# A Nanobody Against a VOC Family Protein

The surface covered by this nanobody lay across several β-strands of a VOC family protein from Pseudomonadota and extended into the adjoining loops. It mixed nonpolar and aromatic side chains with histidines, arginines and exposed backbone groups.

Target sequence: MRSQDGQAPRWMYYIGVEDIDAAMEKIKAGGGQVLNGPHQIPGGEYSLHARDPQGAAFGLVGPRIAQR

Starting nanobody: QVQLQESGGGLVQAGGSLRLSCAASGSSVSNLMVDWDRQAPGKQRELVATILIGDLTTYADSVKGRFTISRDNAKNTVYLQMNSLKPEDTAVYYCNAKRFDEGGGEYNYWGQGTQVTVSS

Predicted structure:
């Protein structure tokens, strides 16, 4: 998506996961980068944003699993 | 460097509506994750609504169906439309933004809050 005025919409897809912390560690282990998060969102789940090894940004949403 | 300016609070009768605004400067709102929180006297701050990058929205159960968070990229503003207001919605409402950063840093920005008072 090309910006026309610096205010253009930003596309982002989100992947649901069962354990946000485990998914974050898998991203890091696979050569990706966590860009921000995990942040709590309403309803008790968490979100984060990451970049895959090829540079594409994506998001995750899922719960935090206590004492795993 | 991001600054947030809240507006739209006030006194309203139960059943009424208000729209809160969170105008941003220093960054496009398309790069921000924006929360609306509220805090009533003597209570803990409550996360009410969130709009994520890409416009996925989530809401606390207490406001689902009554409140709508939205983003207007042309005005660089995030809104909270509050309908069917109840006295229990009385609180100071804060917008809070987190910037999506390529380098993995996280920047957290706050508005000063706007009072919403719902009379019975």
């Amino acid at each position: 998506m090309r910006s026309q005025d610096g205010q253009a919409p930003r596309w982002m897809y989100y992947i649901g996961v069962e354990d946000i912390d485990a998914a974050m560690e898998k991203i890091k282990a696979g050569g990706g980068q966590v860009l921000n998060g995990p942040h709590q969102i309403p309803g008790g789940e968490y979100s984060l944003h990451a970049r895959d090894p090829q540079g594409a940004a994506f998001g995750l949403v899922g719960p935090r699993i206590a004492q795993r | 460097q991001v600054q947030l300016q809240e507006s739209g609070g006030g006194l309203v009768q139960a059943g009424g509506s208000l729209r809160l605004s969170c105008a941003a400067s220093g960054s496009s709102v398309s790069n921000l994750m924006v929360d609306w929180d509220r805090q009533a006297p003597g209570k803990q701050r409550e996360l009410v609504a969130t709009i994520l990058i890409g416009d996925l929205t989530t809401y606390a159960d207490s406001v689902k169906g009554r409140f709508t968070i939205s983003r207007d990229n042309a005005k660089n503003t995030v809104y909270l439309q509050m309908n069917s207001l109840k006295p229990e919605d009385t609180a100071v409402y804060y917008c809070n933004a987190k910037r999506f950063d390529e380098g993995g840093g996280e920047y957290n920005y706050w508005g000063q809050g706007t009072q919403v008072t719902v009379s019975s």

All structures and binding outcomes here came from computational prediction, and none was measured experimentally. Residues are numbered sequentially along each chain, without an antibody numbering scheme. Every design was built on the incumbent, the best sequence up to that point, and compared with it.

## 1. Ser30Tyr/Asn31Trp

With the CDR1 swaps Ser30Tyr/Asn31Trp, predicted binding was far weaker. In the incumbent, Ser30 hydrogen-bonded to the backbone of target Ala8, and Asn31 to target Arg10. Two large rings may have been unable to reproduce these short polar links, but the variant yielded no reliable pose in which to check.

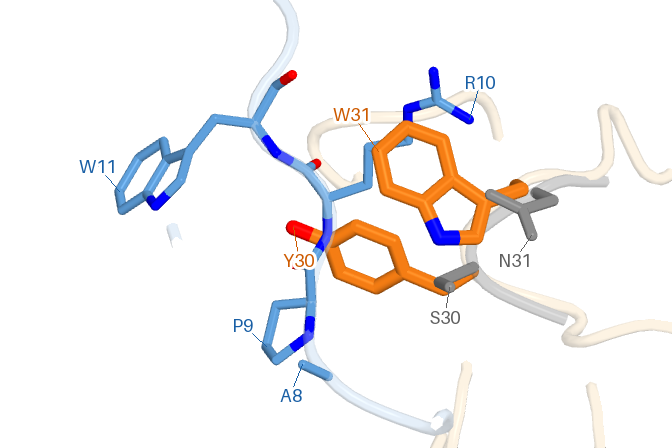
Ser30Tyr/Asn31Trp overlaid on the earlier pose near target Ala8 and Arg10, with old side chains gray, new ones orange and target residues blue. Dashes in these pictures mark polar contacts in a single prediction; a bond that most other predictions lack is treated as absent in the text.

## 2. Gly54Leu/Glu106Leu

Gly54Leu/Glu106Leu was strongly disfavored by the calculation. Gly54, in CDR2, had only grazed target Arg10 and Met12, while Glu106, in CDR3, had brushed target Gly37 and His39. Such faint contacts did not explain so large a loss, and the new complex could not be modelled with confidence.

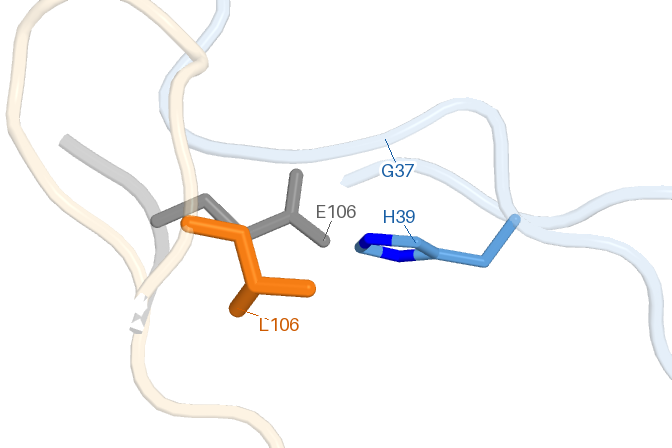
Glu106Leu overlaid on the earlier pose beside target Gly37 and His39.

## 3. Ser30Ala/Asn31Phe

The design carrying Ser30Ala/Asn31Phe was predicted to bind much worse. Neither new side chain could form hydrogen bonds like those the incumbent made to target Ala8 and Arg10. That loss was a plausible cause, although no dependable pose emerged and the two swaps were not separated.

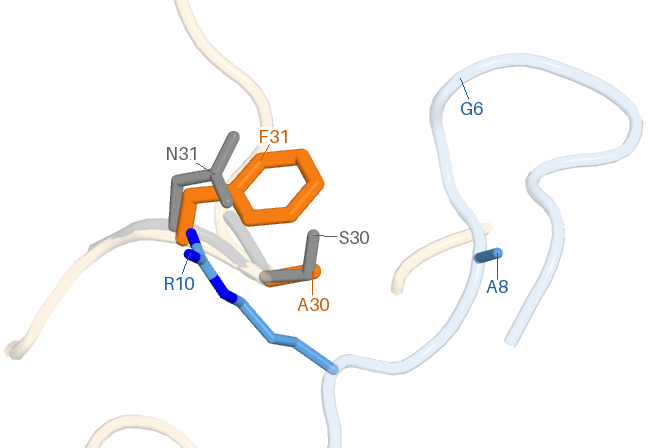
Ser30Ala/Asn31Phe overlaid on the earlier pose near target Gly6, Ala8 and Arg10.

## 4. Phe100Asp

Phe100Asp, alone in CDR3, was computed to be highly unfavorable. The phenyl ring had nestled among target Arg10, Met12, Leu35 and His49, and without it the binder's placement became uncertain. Aspartate offers little nonpolar surface and is costly to strip of water, which probably outweighed any attraction to the arginine.

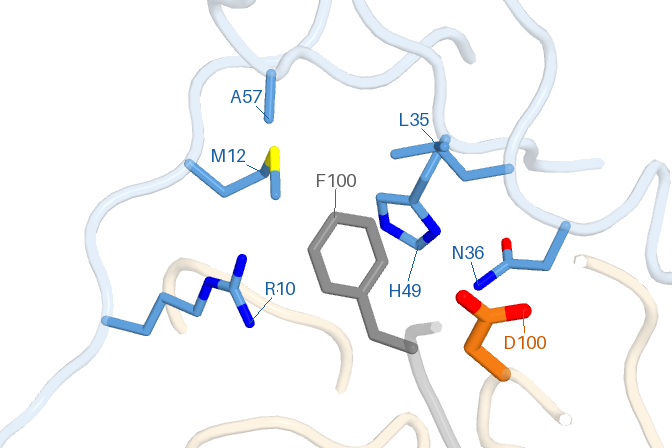
Phe100Asp overlaid on the earlier pose among target Arg10, Met12, Leu35 and His49.

## 5. Gly54Glu/Tyr59Arg

For the CDR2 pair Gly54Glu/Tyr59Arg, predicted affinity was far lower. Gly54 had lain at the edge of target Arg10 and Met12, and Tyr59 had scarcely reached target Pro42. The swaps put charges at two marginal positions, but with no trustworthy pose the cause remained open.

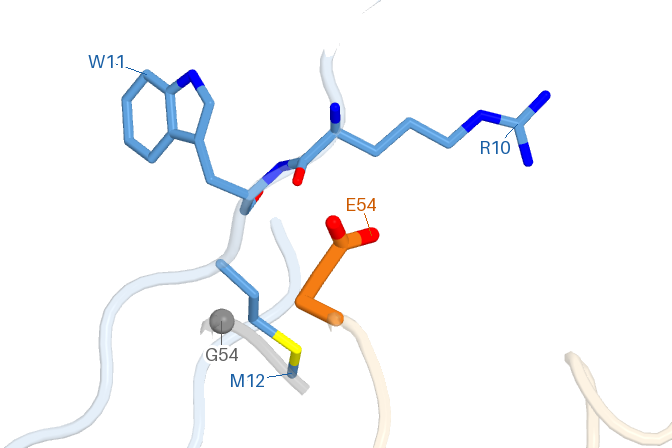
Gly54Glu near target Arg10, Trp11 and Met12.

## 6. Met33His/Leu52Gln

Met33His/Leu52Gln weakened predicted binding sharply and left the pose unresolved. Met33, in CDR1, had rested on target His49, and Leu52, in CDR2, on target Tyr14 and Ser47. Both replacements were more polar, so they may have paid a desolvation cost on these strands without finding compensating hydrogen bonds.

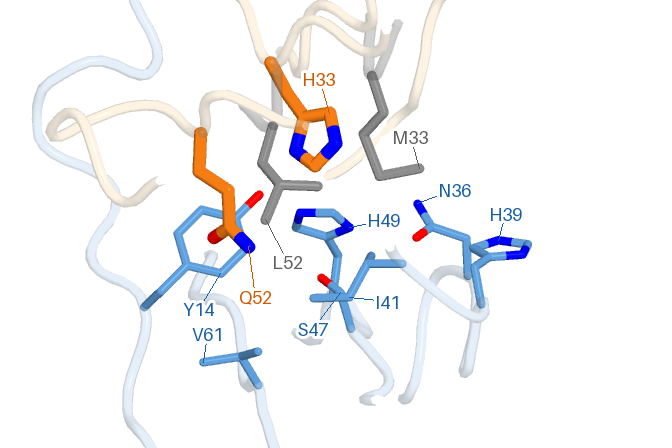
Met33His/Leu52Gln with target Tyr14, Ser47 and His49.

## 7. Ile53Val/Gly104Pro

Ile53Val/Gly104Pro was predicted to bind far worse, with no credible pose. Ile53, in CDR2, had packed against target Arg10 and Met12 while its backbone hydrogen-bonded to target Tyr14. Gly104 had lightly touched target Gln33 and Leu35. Valine might have loosened the packing, or proline might have forced CDR3 out of a shape that glycine allowed.

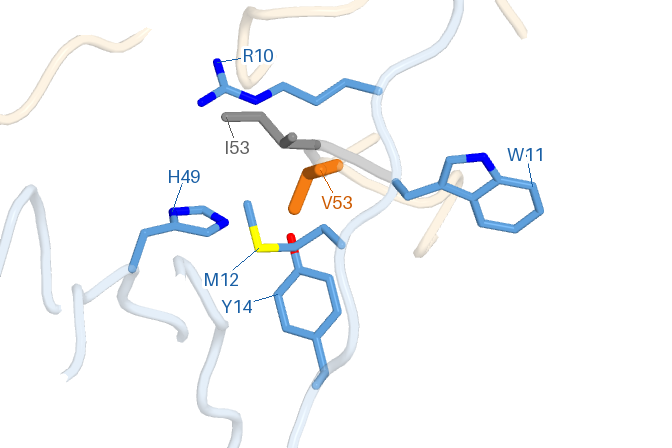
Ile53Val overlaid on the earlier pose near target Arg10, Met12 and Tyr14.

## 8. Phe100Met/Glu106Arg

The calculation heavily disfavored Phe100Met/Glu106Arg and gave no secure placement. Methionine kept position 100 hydrophobic but lacked the flat ring that had lain among target Arg10, Met12, Leu35 and His49. The other swap reversed a charge near target His39, and either change could have been responsible.

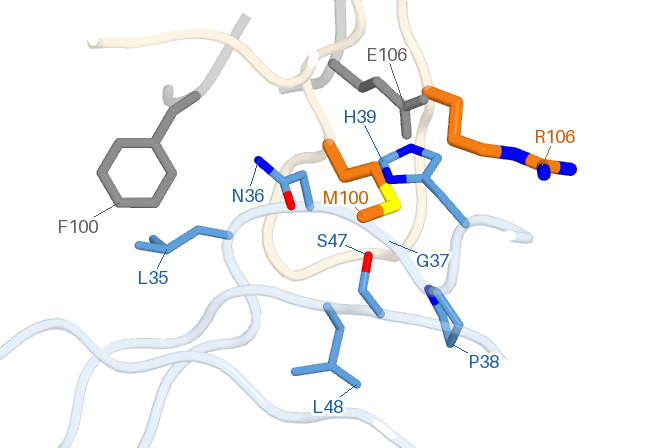
Phe100Met/Glu106Arg overlaid on the earlier pose near target Leu35, Gly37 and His39.

## 9. Thr58Phe/Asn108Asp

With Thr58Phe/Asn108Asp, predicted affinity was higher. Thr58, in CDR2, had packed only against target Pro42, whereas phenylalanine also reached target Ile41 and Val61, covering a nonpolar patch well suited to a ring. Position 108 made no lasting target contact before or after. The contacts thus pointed to Phe58, though it was not tested alone. Both swaps entered the incumbent.

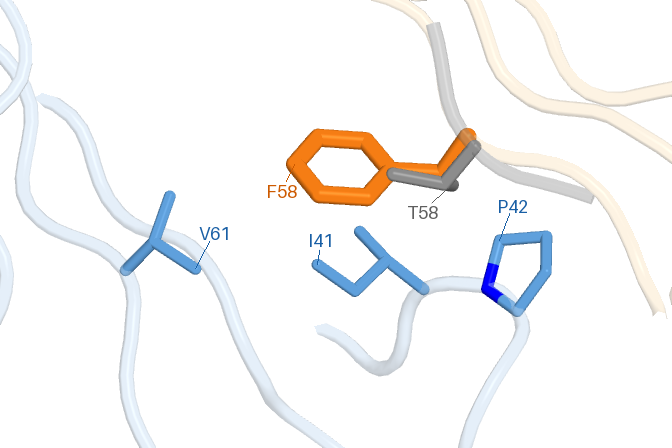
Thr58Phe against target Ile41, Pro42 and Val61.

## 10. Gly54Glu/Asp101Thr

Gly54Glu/Asp101Thr was computed to be unfavorable. Glu54 packed against target Trp11 and Met12, going beyond glycine's glancing touch, and position 101 still only skimmed target Leu35. Elsewhere, binder Glu106 gained a hydrogen bond to target His39, while binder Met33 left target His49. The added contacts may not have repaid that loss or the cost of placing a carboxylate against nonpolar groups.

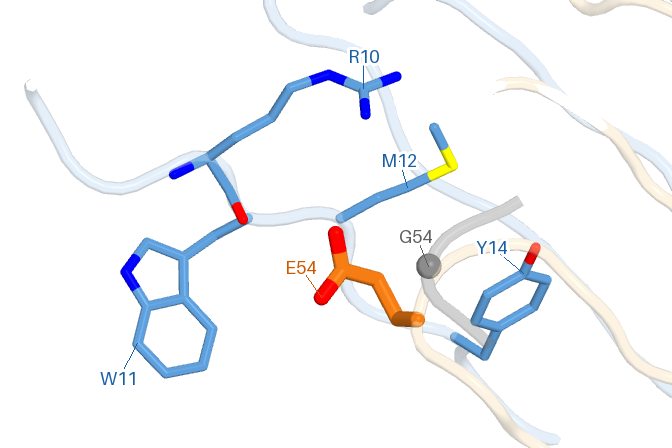
Gly54Glu beside target Arg10, Trp11, Met12 and Tyr14.

## 11. Asn31Tyr/Asp101Ser

Asn31Tyr/Asp101Ser left predicted binding about unchanged, and the incumbent stood. Tyr31 gave up the hydrogen bond to target Arg10, but bonded to the backbone of target Gly6 and Gln7 and packed on Gln7 and Ala8. Ser101 lost a faint contact with target Leu35. Again, binder Glu106 gained target His39 as binder Met33 lost target His49. Gains and losses apparently balanced, and an aromatic residue at position 31 proved tolerable in this setting.

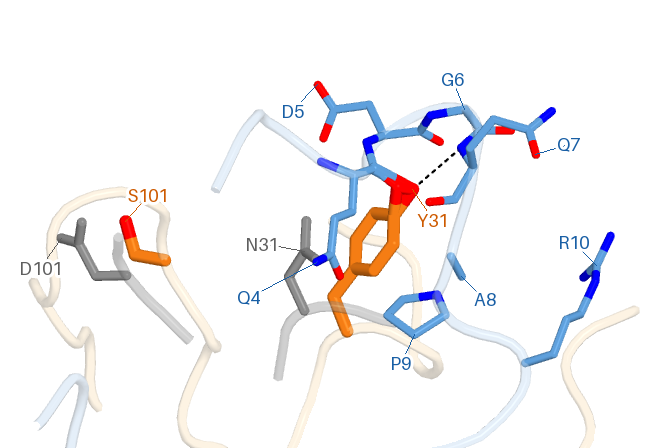
Asn31Tyr/Asp101Ser with the target segment from Gln4 to Arg10.

## 12. Thr50Asn/Phe58Met

Predicted binding was much weaker for Thr50Asn/Phe58Met, whose pose could not be established. Thr50 and Phe58 had both rested on target Pro42, with the ring extending over Ile41 and Val61. A polar amide and a flexible chain probably covered this patch less well, although their separate effects were unknown.

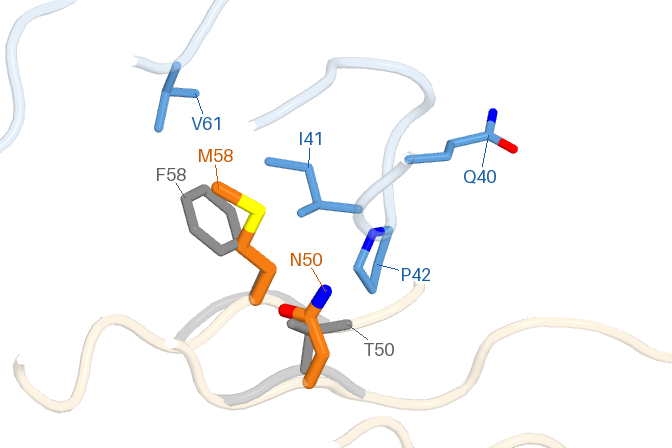
Thr50Asn/Phe58Met overlaid on the earlier pose at target Ile41, Pro42 and Val61.

## 13. Asn31Leu/Glu106Gln

Asn31Leu/Glu106Gln was computed to be roughly neutral and was not retained. Leu31 traded the hydrogen bond to target Arg10 for packing on target Gln7 and Ala8, and Gln106 lost the contact glutamate had made with target Asn36. The binder shifted, bringing its Ile53 and Phe100 onto target Pro9 and letting its Arg99 form a backbone hydrogen bond with target Asn36. The Asn31 bond therefore seemed replaceable when other contacts formed.

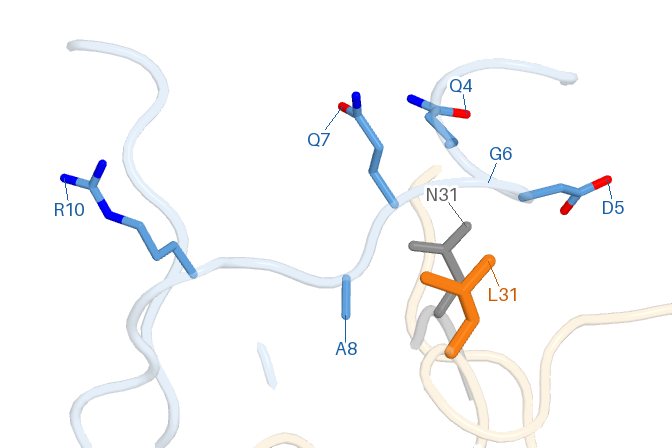
Asn31Leu near target Gln7, Ala8 and Arg10.

## 14. Ser30Glu/Asn31Asp

Ser30Glu/Asn31Asp was favored by the calculation and became part of the incumbent. The direct contacts did not explain the gain. Ser30 had grazed target Arg10 and Asn31 had hydrogen-bonded to it, yet in the shifted pose both acids merely brushed target Ala8, and binder Leu52 lost target Ser47. Longer-range attraction between the added negative charge and Arg10 was one possible explanation.

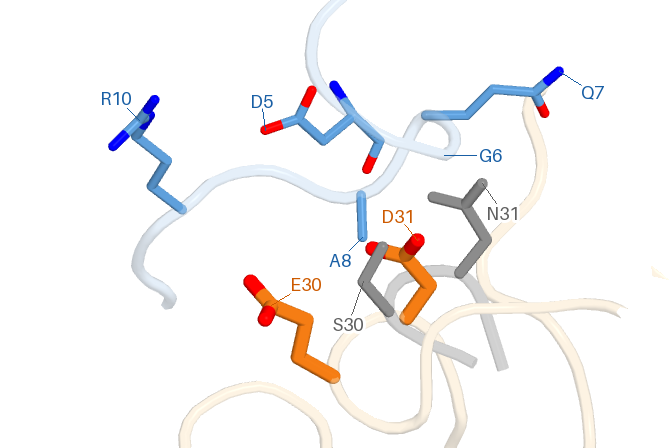
Ser30Glu/Asn31Asp near target Gln7, Ala8 and Arg10.

## 15. Leu52Met/Arg99Tyr

Leu52Met/Arg99Tyr lowered predicted affinity. Met52 kept the contact with target Tyr14 and added Ser47, while Tyr99 lost arginine's slight touch on target Asn36. As the pose moved, binder Ile53 gained target Arg10, and binder Glu106 engaged target Asn36 and His39. Binder Met33, however, came away from target His49. These mixed changes offered no clear cause and showed that additional contacts need not improve a prediction.

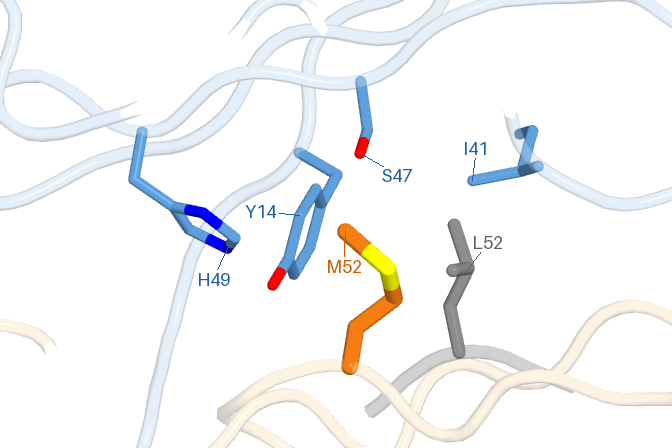
Leu52Met with target Tyr14, Ile41, Ser47 and His49.

## 16. Leu52Phe/Leu56Ser

The design with Leu52Phe/Leu56Ser was predicted to bind far worse and had no well-defined pose. Both CDR2 leucines had leaned on the ring of target Tyr14. Enlarging one while making the other small and polar may have spoiled their joint fit around it.

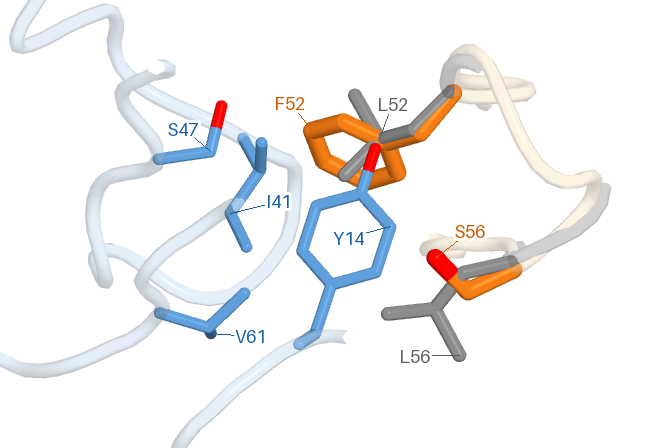
Leu52Phe/Leu56Ser overlaid on the earlier pose near target Tyr14 and Ser47.

## 17. Phe100Ile/Glu102Arg

Phe100Ile/Glu102Arg was disfavored by the calculation. In this incumbent, Phe100 spanned target Gln7, Ala8, Pro9, Met12, Leu35 and His49, of which isoleucine retained only Leu35 and His49. Position 102 exchanged a light touch on target Leu35 for one on Gln33, and the shifted pose returned binder Leu52 to target Ser47. The reduced coverage at position 100 was a likely cause, though the charge reversal could have contributed.

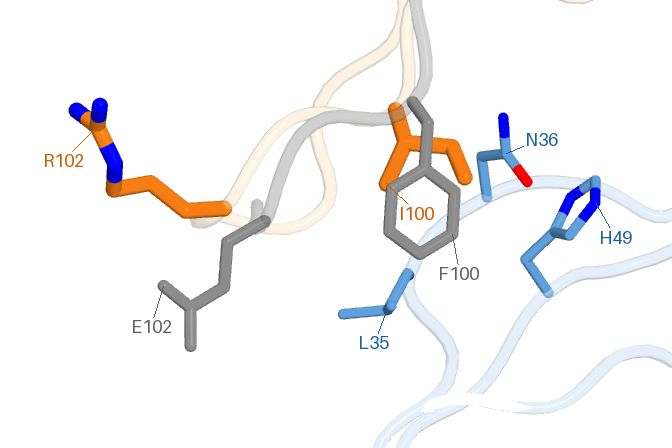
Phe100Ile/Glu102Arg near target Leu35, Asn36 and His49, with the old binder overlaid on the new pose.

## 18. Arg99Leu

Arg99Leu, a single CDR3 swap, strengthened predicted binding and was carried forward. Arginine had only skirted target Asn36, and leucine made no persistent target contact, so the benefit appeared indirect. The binder resettled with its Leu52 on target Ser47 and its Ile53 and Phe100 on target Arg10. Removing a positive charge may have eased the approach to that arginine. Because the equally uncharged Tyr99 had appeared in an unfavorable design, albeit with a second swap, leucine's effect on loop shape may also have mattered.

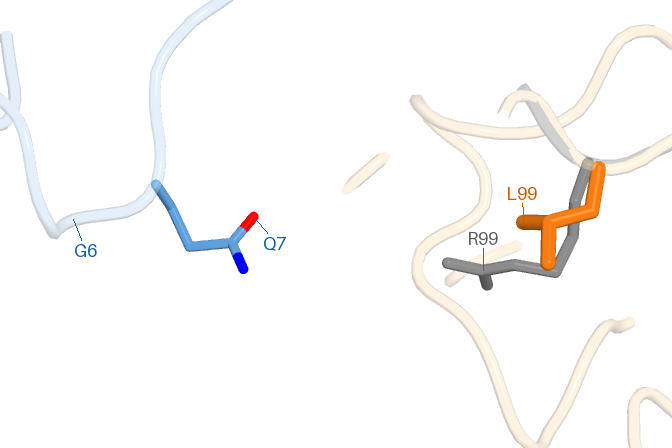
Arg99Leu with target Gly6 and Gln7.

## 19. Tyr59Phe/Phe100Leu

Tyr59Phe/Phe100Leu was computed to be strongly unfavorable. Position 59 kept its marginal contact with target Pro42, but Leu100 held only target Leu35 and His49, releasing Arg10 and Met12. Binder Glu102 lost its backbone hydrogen bond to target Arg51, and binder Glu106 left target Asn36. The backbone bond to target Leu35 passed from binder Gly105 to Gly104, and binder Met33 gained target His39. This pattern suggested that the Phe100 ring both filled its site and held CDR3 in register.

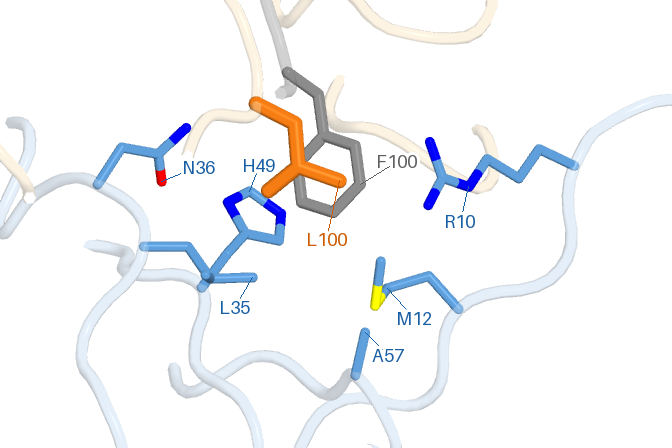
Phe100Leu among target Arg10, Met12, Leu35 and His49.

## What the target asked of a binder

The best sequence was design 18, which combined Ser30Glu/Asn31Asp/Thr58Phe/Arg99Leu/Asn108Asp. It had a confidently modelled interface and was predicted to bind far better than the starting nanobody.

Final nanobody: QVQLQESGGGLVQAGGSLRLSCAASGSSVEDLMVDWDRQAPGKQRELVATILIGDLTFYADSVKGRFTISRDNAKNTVYLQMNSLKPEDTAVYYCNAKLFDEGGGEYDYWGQGTQVTVSS

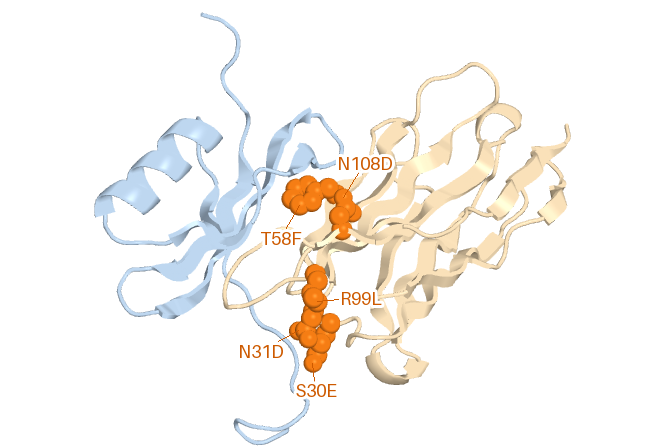
The whole final complex, with the target pale blue, the binder pale orange and side chains that differ from the start as orange spheres.

The predictions favored a hydrophobic core with two aromatic anchors. Binder Phe100 lay among target Arg10, Met12, Leu35 and His49. Binder Phe58, supported by Thr50 and framework Leu47, covered the patch of target Ile41, Pro42 and Val61. Aliphatic side chains filled out the core, with binder Leu52 and Leu56 on target Tyr14, Ile53 on target Arg10 and Met12, and Met33 on target His49.

Around this core, the predictions favored acidic side chains and backbone hydrogen bonds. In the final model, binder Asp31 and Glu102 formed salt bridges with target Arg10, and binder Glu106 bonded to target Gly37 and His39, with binder Lys98 packed against that histidine. Backbone bonds joined binder Ile53, Glu102, Gly103 and Gly105 to target Tyr14, Arg51, Gln33 and Leu35, respectively. Leucine was preferred to arginine at binder position 99 despite making no steady target contact.

The calculations argued most consistently against replacing Phe100, since every design that did so fared worse, even with a hydrophobic substitute. They also disfavored designs that put polar residues into the core, altered Leu52 or placed proline in the glycine run of CDR3. Most of those swaps came in pairs, so the warnings applied more firmly to the combinations than to any one residue.